# Nanobody variants against a MarR family transcriptional regulator

Target, a MarR family transcriptional regulator: MSTTGATGRPSGSTAEQQTGRAPDERPVGYWLKLVDRLIDQSFDDVFHRTGLTRRHWQVLNMIRDGVGDATTVDSVLSPFTAVGGSGPAGQAAGVSAEIADLQARGWVTQVGARWEVTVAGQHAYHDLLDAVSVSREQLAEGISREQYEQTIATLEQMARNLGWSPGR

Starting nanobody: QLQLVESGGGLVQAGGSMRLSCAASGQTFFDAIGWHRQAPGKQRELVAKIEGGSTNYDDSVKGRFTISRDNTKNTVYLQMNSLKVEDTAVYYCAAKDLLFPIFVTYWGQGTQVTVSS

The predicted pose of the binder on its target:
């Protein structure tokens, strides 16, 4: 097969290209996977620099929000694994390793049967939140509040059409 | 960063009324916003929330408390009527951020409500 390219070049193509931007034919599933992966990567870069994972962040947020029992934290996180969340059996994986790591860092402490965030943990949380907020601002750049809210509403409707319900 | 500032707390006699306000500064992309309270020695509990245009109340406050939202002022209110001594607590405003796929809950610093007998 000989496929040596043509050598001729038309001269006036620049103006037409400026107005003739090709439509993007990529399906919604492509964009969903791409955006999800880029979001994960953006936050993983933040957490990696501190030696943390997204699970550490989730556990720390839940303890900070007043959910201090490890069994309860597992229960709240389990719906994401039932619908195709992170990990095939999130409830079976548990969060004890993440709590132990946060405790070793001095960020959480046990008070009775519950975990609580320490003063050092509150400081670390603020630093992490500042860092992830940069990624949030980058994600939202050039997007109006109305556009973002409509996007969320559309994605939620698609999920409901495919059998998801908000019952957690 | 987004900040939530509560106001309107204080001392009130049992049977009285009080209105709490929660003003949000910065971003306003909230799908869920509401009130929690924490009494001394107890766990923090949900009192009332607005989520997707619907309201939800803890059973202990139904019929006495009303949550409402003024989108033009970016403010959420908790109207508390027929107050009881057991309503004494620090009341916290909380909002979930719609901008993230990993939810973040923002908490206010809290406002003390004390109901005297």
């Amino acid at each position: 097969m000989s496929t040596t390219g043509a050598t001729g070049r038309p001269s006036g193509s620049t103006a037409e290209q400026q107005t003739g931007r090709a439509p993007d034919e990529r399906p919604v599933g492509y964009w969903l996977k791409l955006v999800d992966r880029l979001i994960d990567q953006s936050f993983d870069d933040v957490f990696h620099r501190t030696g943390l994972t997204r699970r550490h962040w989730q556990v720390l947020n839940m303890i900070r929000d007043g959910v201090g029992d490890a069994t309860t934290v597992d229960s709240v996180l389990s719906p994401f694994t039932a619908v195709g969340g992170s990990g095939p059996a999130g409830q079976a994986a548990g969060v004890s390793a993440e709590i132990a790591d946060l405790q070793a860092r001095g960020w959480v402490t046990q008070v009775g049967a519950r975990w609580e965030v320490t003063v050092a943990g509150q400081h670390a949380y603020h630093d992490l939140l500042d860092a992830v907020s940069v990624s949030r601002e980058q994600l939202a750049e050039g997007i109006s509040r109305e556009q973002y809210e409509q996007t969320i509403a559309t994605l939620e409707q698609m999920a409901r059409n495919l059998g998801w319900s908000p019952g957690r | 960063q987004l900040q939530l500032v509560e106001s309107g707390g204080g001392l009130v006699q049992a049977g009285g009324s009080m209105r709490l306000s929660c003003a949000a500064s910065g971003q306003t992309f909230f799908d869920a916003i509401g009130w929690h309270r924490q009494a001394p020695g107890k766990q923090r509990e949900l009192v009332a929330k607005i989520e997707g245009g619907s309201t939800n109340y803890d059973d202990s406050v139904k019929g006495r408390f009303t949550i409402s939202r003024d989108n033009t002022k970016n403010t959420v209110y908790l109207q508390m009527n027929s107050l009881k001594v057991e309503d004494t607590a620090v009341y916290y405003c909380a909002a979930k951020d719609l901008l993230f796929p990993i939810f973040v809950t923002y908490w206010g610093q809290g406002t003390q409500v004390t109901v005297s007998s």

The site is mostly helical, mixing hydrophobic target residues (Ile39, Phe43, Trp57, Tyr148) with charged ones (Arg54, Asp65, Arg136, Arg145). The nanobody meets it mainly through its CDR3 loop. Numbering is sequential along each chain, not by an antibody scheme.

All structures and outcomes here come from computation, not from an assay. Each variant changes the nanobody and is compared with the reference, the best design so far.

1. Leu98 in CDR3 only grazes the target's Tyr148 and Ile152. What does changing Leu98 to Ile do? Prediction: Computed binding is essentially unchanged, and the starting design remains the reference. Ile98 rests against target Tyr148, and the nanobody's Tyr106 picks up target Leu129, but these contacts apparently add little.

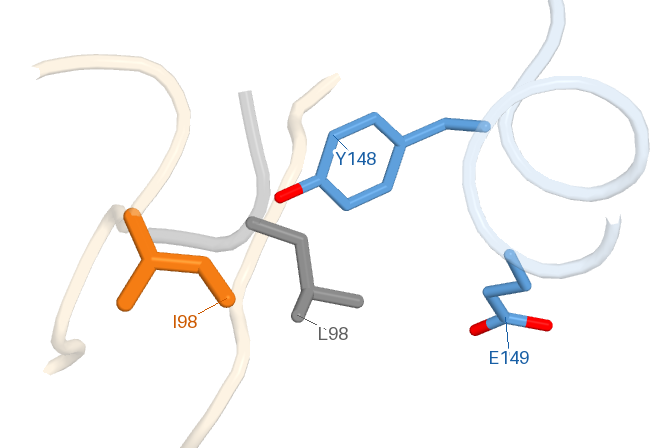
Leu98 to Ile, with the old side chain gray, the new one orange, and target Tyr148 and Glu149 blue. Throughout, dashed lines are the polar contacts of just the one model drawn; the description keeps to bonds found in a majority of the models.

2. Leu99 in CDR3 lies against target Arg136 and Tyr148, with a backbone hydrogen bond to the latter. What follows from Leu99 to Asp? Prediction: A large predicted loss. The variant cannot be placed reliably on the target. A short, charged side chain is probably a poor substitute for leucine's nonpolar packing, even beside an arginine.

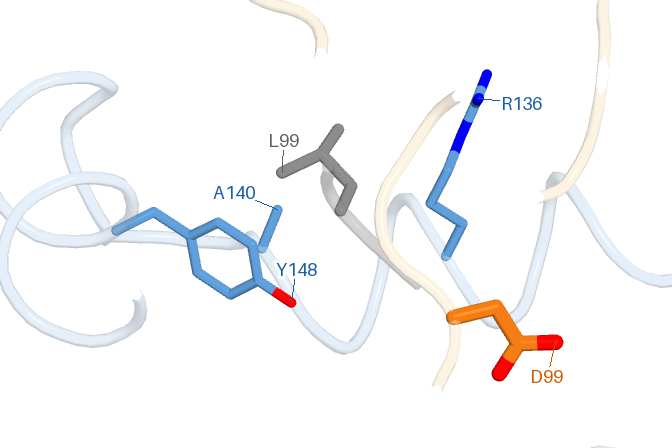
Leu99 to Asp, overlaid on the reference pose, with target Arg136, Ala140 and Tyr148.

3. Gln27 in CDR1 brushes target Arg136, while Asp97 in CDR3 packs against that arginine and forms a salt bridge with it. What about Gln27 to His with Asp97 to Ala? Prediction: Predicted binding is much weaker, and no dependable complex emerges. Removing the salt bridge is a plausible cause, though His27 may contribute.

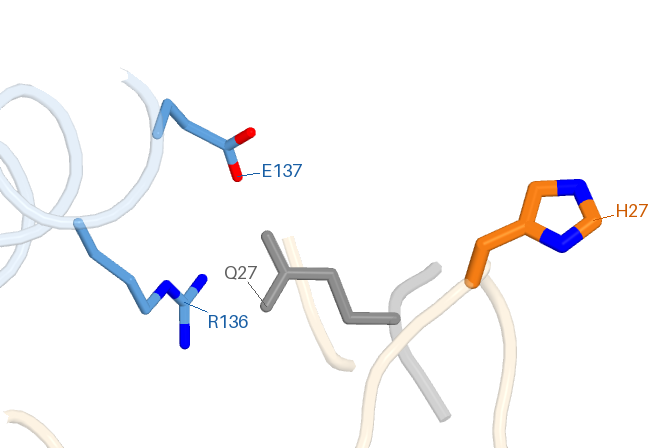
Gln27 to His, overlaid on the reference pose, with target Arg136 and Glu137.

4. Gln27 has only that light contact with target Arg136. How does Gln27 to Phe fare alone? Prediction: The change is expected to hurt. The nanobody's placement becomes uncertain, so contacts offer no explanation, but a bulky ring may suit these charged surroundings poorly.

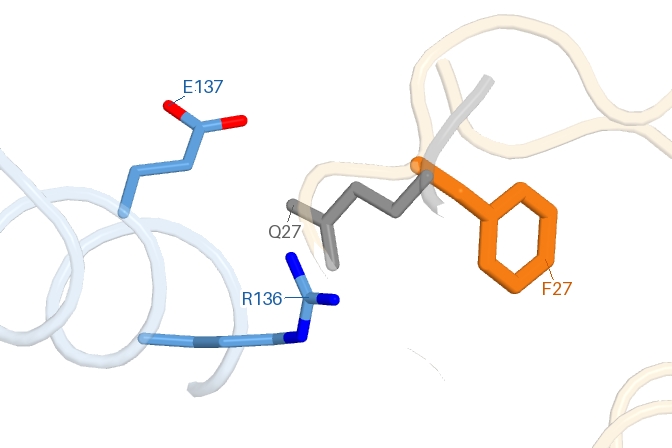
Gln27 to Phe beside target Arg136 and Glu137.

5. Thr28 in CDR1 skims target Arg145, and Ile102 in CDR3 sits against target Phe43 and Arg54. What happens with Thr28 to Glu and Ile102 to Tyr? Prediction: A predicted gain, and this variant becomes the reference. Tyr102 keeps both contacts and adds target Trp57 and Gln58. Glu28 still hardly touches Arg145, though their opposite charges may attract. This variant alone cannot say which change is responsible.

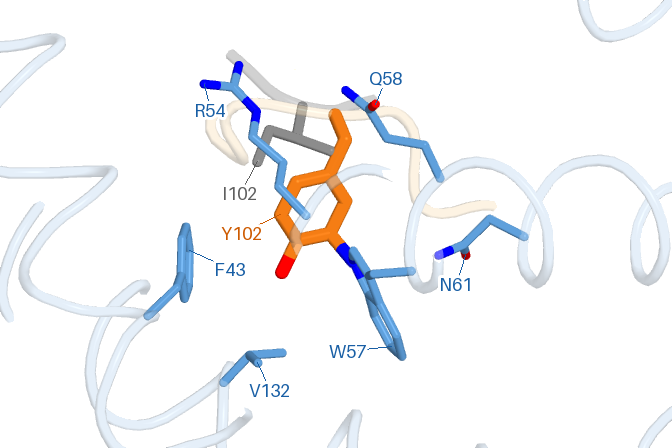
Ile102 to Tyr among target Phe43, Arg54, Trp57 and Gln58.

6. Gln27 lightly touches target Arg136 and Glu137, while Tyr102 contacts target Phe43, Arg54, Trp57 and Gln58. What comes of Gln27 to Phe with Tyr102 to Pro? Prediction: Predicted binding is sharply reduced, with no trustworthy arrangement of the two proteins. Phe27 is unfavorable alone in variant 4, and proline may also remove packing and distort the loop.

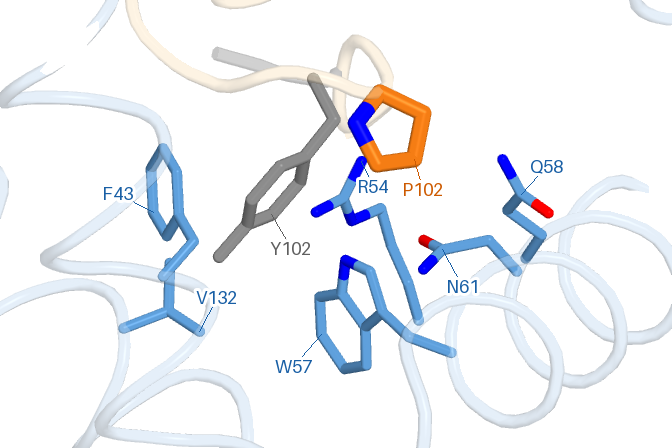
Tyr102 to Pro with target Phe43, Arg54, Trp57 and Gln58.

7. Leu99 now nestles among target Arg136, Leu139, Ala140 and Tyr148, and Tyr102 covers the patch around target Trp57. What is the effect of Leu99 to Tyr plus Tyr102 to Leu? Prediction: The pair is predicted to diminish binding greatly. No clear binding mode results. Tyrosine may be too large for position 99, but the two effects are not separated here.

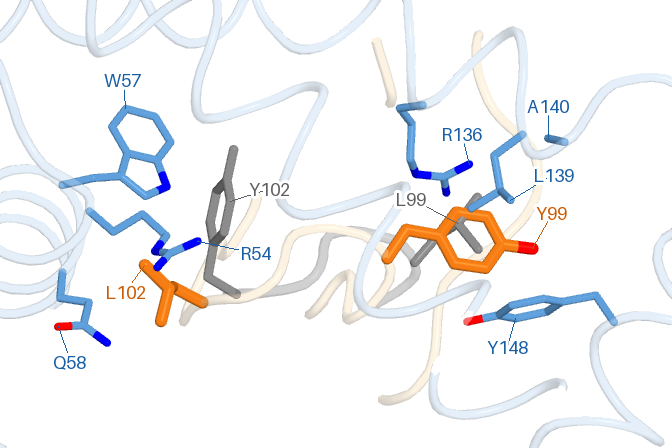
Leu99 to Tyr and Tyr102 to Leu, with target Arg54, Trp57, Arg136 and Tyr148.

8. Tyr102 spans target Phe43, Arg54, Trp57 and Gln58. What does Tyr102 to Ile do with Glu28 still present? Prediction: Predicted binding is stronger, giving a new reference. Ile102 contacts target Trp57 and Gln58, and the nanobody's Phe29 trades packing against target Arg136 for a backbone hydrogen bond. Only Thr28 to Glu now differs from the start, so the gain in variant 5 appears to belong to it, perhaps through charge attraction. Tyrosine's broader contact brings no evident advantage.

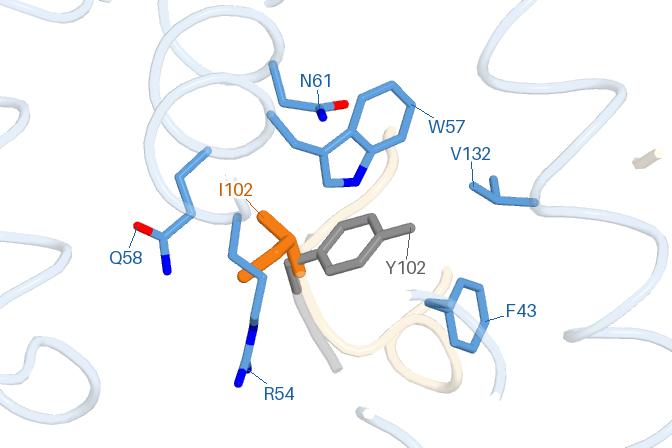
Tyr102 to Ile among target Phe43, Arg54, Trp57 and Gln58.

9. Ile102 meets target Trp57 and Gln58, and Val104, also in CDR3, meets target Trp57 and Leu129. What about Ile102 to Pro with Val104 to Ser? Prediction: These changes are expected to hurt badly. The modelled complex is unreliable. Together they probably strip hydrophobic cover from the tryptophan, and proline may also strain the backbone.

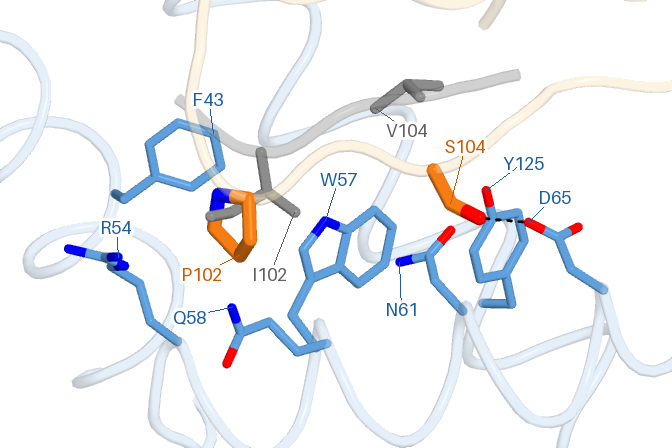
Ile102 to Pro and Val104 to Ser, with target Phe43, Trp57, Gln58 and Tyr125.

10. Leu98 grazes target Tyr148, while Leu99 fills the pocket formed by target Arg136, Leu139, Ala140 and Tyr148. How do Leu98 to Val and Leu99 to Asp fare? Prediction: Predicted binding is far weaker, with no well-defined placement. Given variant 2, aspartate in this largely nonpolar pocket is probably enough to explain it.

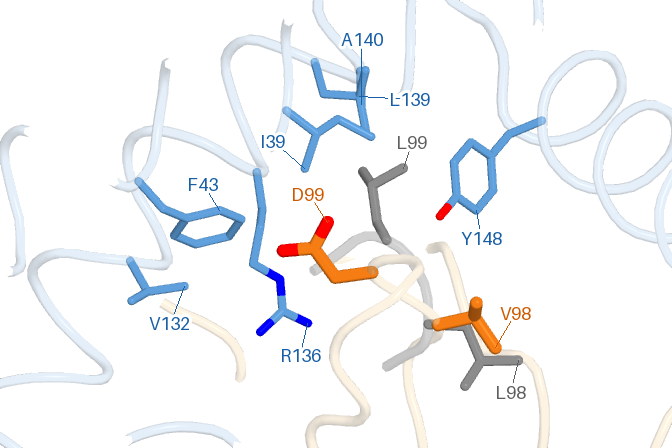
Leu98 to Val and Leu99 to Asp, with target Arg136, Leu139, Ala140 and Tyr148.

11. Pro101 in CDR3 rests on target Ile39 and Phe43. What follows from Pro101 to Phe? Prediction: A large predicted loss. Phe101 instead lies against target Asp36, Asp40 and Arg54, a charged setting for a nonpolar ring. Among other shifts, the nanobody's Phe29 loses target Ile143 and its Leu99 loses target Ala140, suggesting that the added bulk disturbs the wider fit.

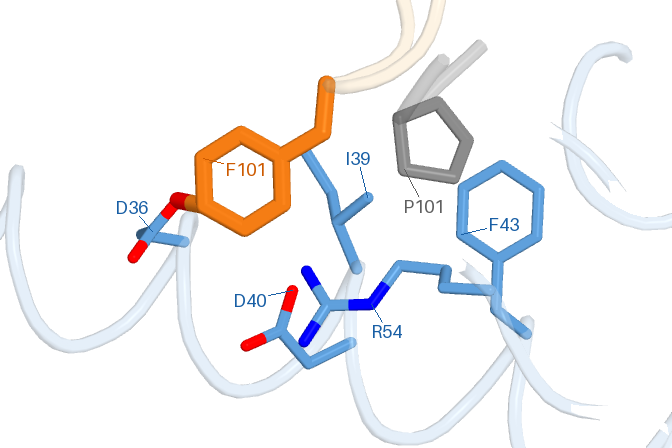
Pro101 to Phe near target Asp36, Ile39, Asp40, Phe43 and Arg54.

12. Leu99 contacts target Arg136, Leu139, Ala140 and Tyr148. What does Leu99 to Tyr do by itself? Prediction: It is predicted to diminish binding severely. Tyr99 keeps only Arg136, and the nanobody's Gln1 and Val104 both lose target Leu129. The pocket seems unable to accommodate the larger, polar-tipped ring.

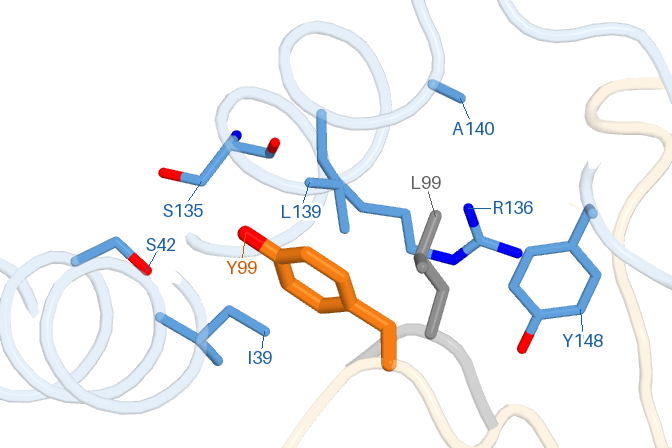
Leu99 to Tyr with target Arg136, Leu139, Ala140 and Tyr148.

13. Asp31 in CDR1 leans on target Tyr148, which also lines the pocket around the nanobody's Leu99. What happens with Asp31 to Asn and Leu99 to Phe? Prediction: Predicted binding is greatly reduced. Yet Asn31 keeps its contact, Phe99 retains leucine's partners and adds target Ile143, and Leu98 gains a backbone hydrogen bond to target Tyr148. The contacts do not explain the loss; crowding or the missing negative charge might.

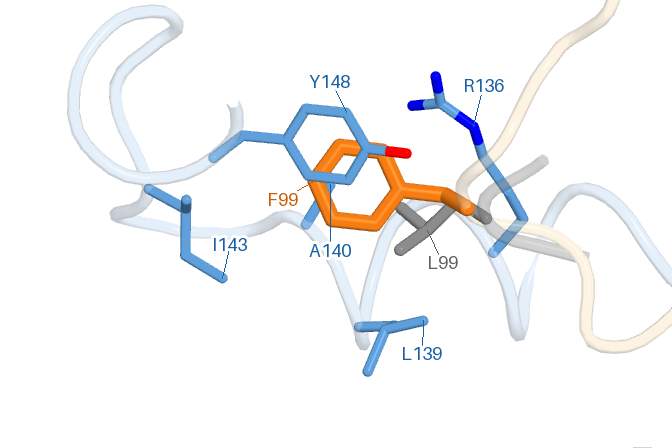
Leu99 to Phe among target Arg136, Leu139, Ala140, Ile143 and Tyr148.

14. Val104 sits against target Trp57 and Leu129, while Tyr106 in CDR3 just reaches target Leu129 and Ser133. What comes of Val104 to Ala with Tyr106 to Asp? Prediction: The pair is expected to hurt considerably, and the nanobody's position is left in doubt. Reduced hydrophobic packing, a new charge near the target's leucine, or both may be responsible.

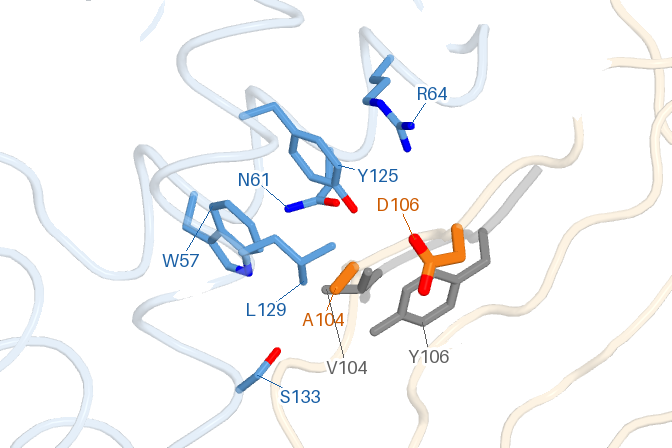
Val104 to Ala and Tyr106 to Asp, with target Trp57, Leu129 and Ser133.

15. Asp31 touches target Tyr148, and Asp97 holds the salt bridge to target Arg136. What about Asp31 to Ser with Asp97 to Ser? Prediction: A large predicted loss, without a credible model of the complex. Serine cannot replace the ion pair, and removing two negative charges may weaken attraction to the target's arginines. Neither change is tested alone.

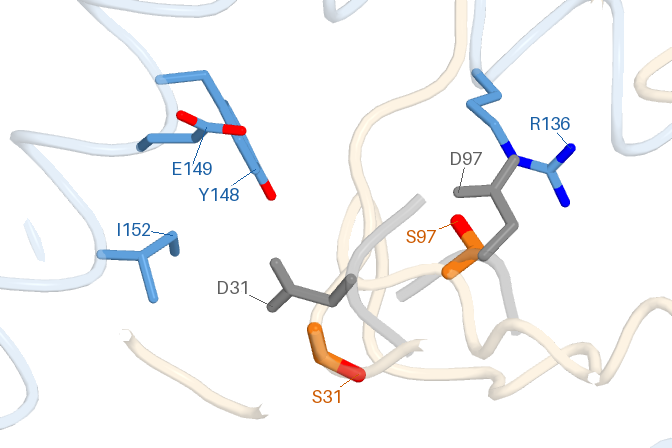
Asp31 to Ser and Asp97 to Ser, with target Arg136, Tyr148 and Glu149.

16. Leu98 makes marginal contact with target Tyr148, and Pro101 lies on target Ile39 and Phe43. How do Leu98 to Gly and Pro101 to Gly fare? Prediction: Together they are predicted to boost binding, and both enter the reference. Gly98 stays marginal, while Gly101 forms a backbone hydrogen bond to target Arg54. The nanobody's Phe100 gives up target Ser133 but gains Ile39, Ser42 and Ser135. Greater backbone freedom may let the loop seat this ring better, though neither glycine can be credited separately.

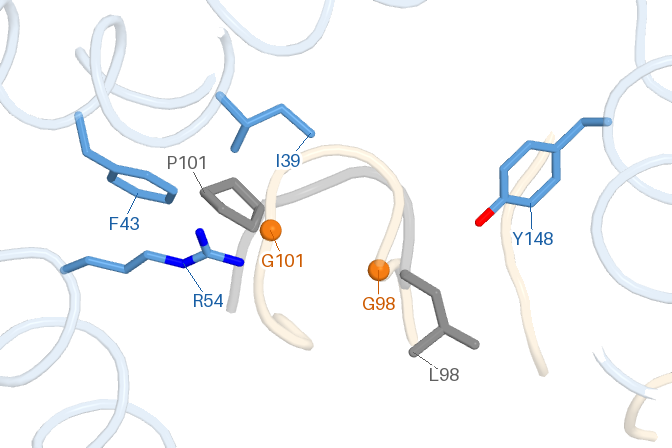
Leu98 to Gly and Pro101 to Gly, with target Ile39, Phe43, Arg54 and Tyr148.

17. Gly101 hydrogen-bonds to target Arg54, and Ile102 now contacts target Phe43, Arg54, Trp57 and Gln58. What is the effect of Gly101 to Tyr plus Ile102 to Leu? Prediction: Predicted binding is weaker, so the reference stands. Tyr101 hydrogen-bonds to target Asp36 and packs against it, Ile39, Asp40 and Arg54. Leu102 keeps only Trp57 and Gln58, and the nanobody's Leu99 loses target Leu139, Ala140 and Tyr148 while gaining Val132. The new contacts may come at the cost of drawing Leu99 out of its pocket.

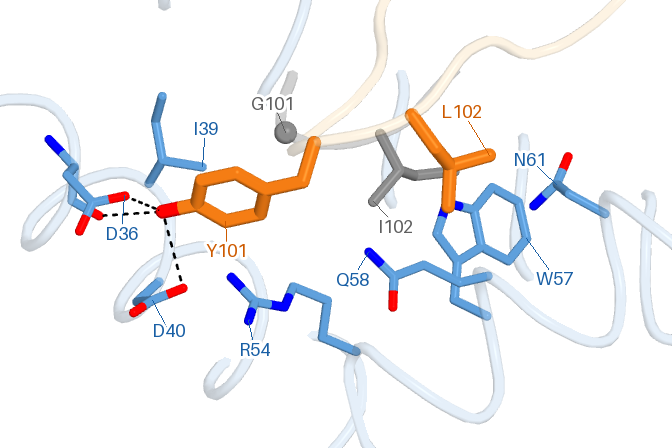
Gly101 to Tyr and Ile102 to Leu, with target Asp36, Arg54, Trp57 and Gln58.

The best design overall is variant 16, which carries Thr28 to Glu, Leu98 to Gly and Pro101 to Gly. Its predicted binding is much stronger than the starting design's, and its interface is modelled with confidence.

Final nanobody: QLQLVESGGGLVQAGGSMRLSCAASGQEFFDAIGWHRQAPGKQRELVAKIEGGSTNYDDSVKGRFTISRDNTKNTVYLQMNSLKVEDTAVYYCAAKDGLFGIFVTYWGQGTQVTVSS

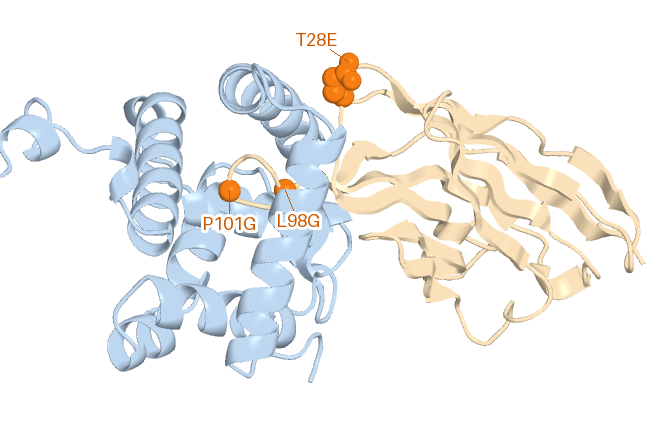
The whole final complex, with the target pale blue, the nanobody pale orange and the side chains that differ from the start as orange spheres.

The predictions favor a hydrophobic CDR3 whose side chains closely fit the target's helices. Leucine suits position 99, in the pocket of target Arg136, Leu139, Ala140 and Tyr148. The nanobody's Phe100 lays its ring between target Ile39, Phe43, Val132 and Arg136, while its branched Ile102 and Val104 cover target Trp57. Glycines at 98 and 101 are favored as a pair, probably because they let these side chains settle.

Around that core, the predictions favor acidic nanobody residues near the target's arginines: Asp97 bridging to Arg136, and Glu28 near Arg145. The final model also has the nanobody's Phe29 against the target's Ile143 and Ser144 loop, its Asp31 hydrogen-bonded to target Tyr148, and its Thr105 hydrogen-bonded to target Arg64 and Asp65.

They disfavor aspartate or tyrosine at nanobody position 99 and phenylalanine at 27 or 101, and they prefer isoleucine to tyrosine at 102. Paired changes also caution, less conclusively, against phenylalanine at 99, tyrosine at 101, proline or leucine at 102, a smaller residue at 104, aspartate at 106, and removing the acids at 31 and 97. A larger side chain that touches more of this target does not necessarily improve predicted binding.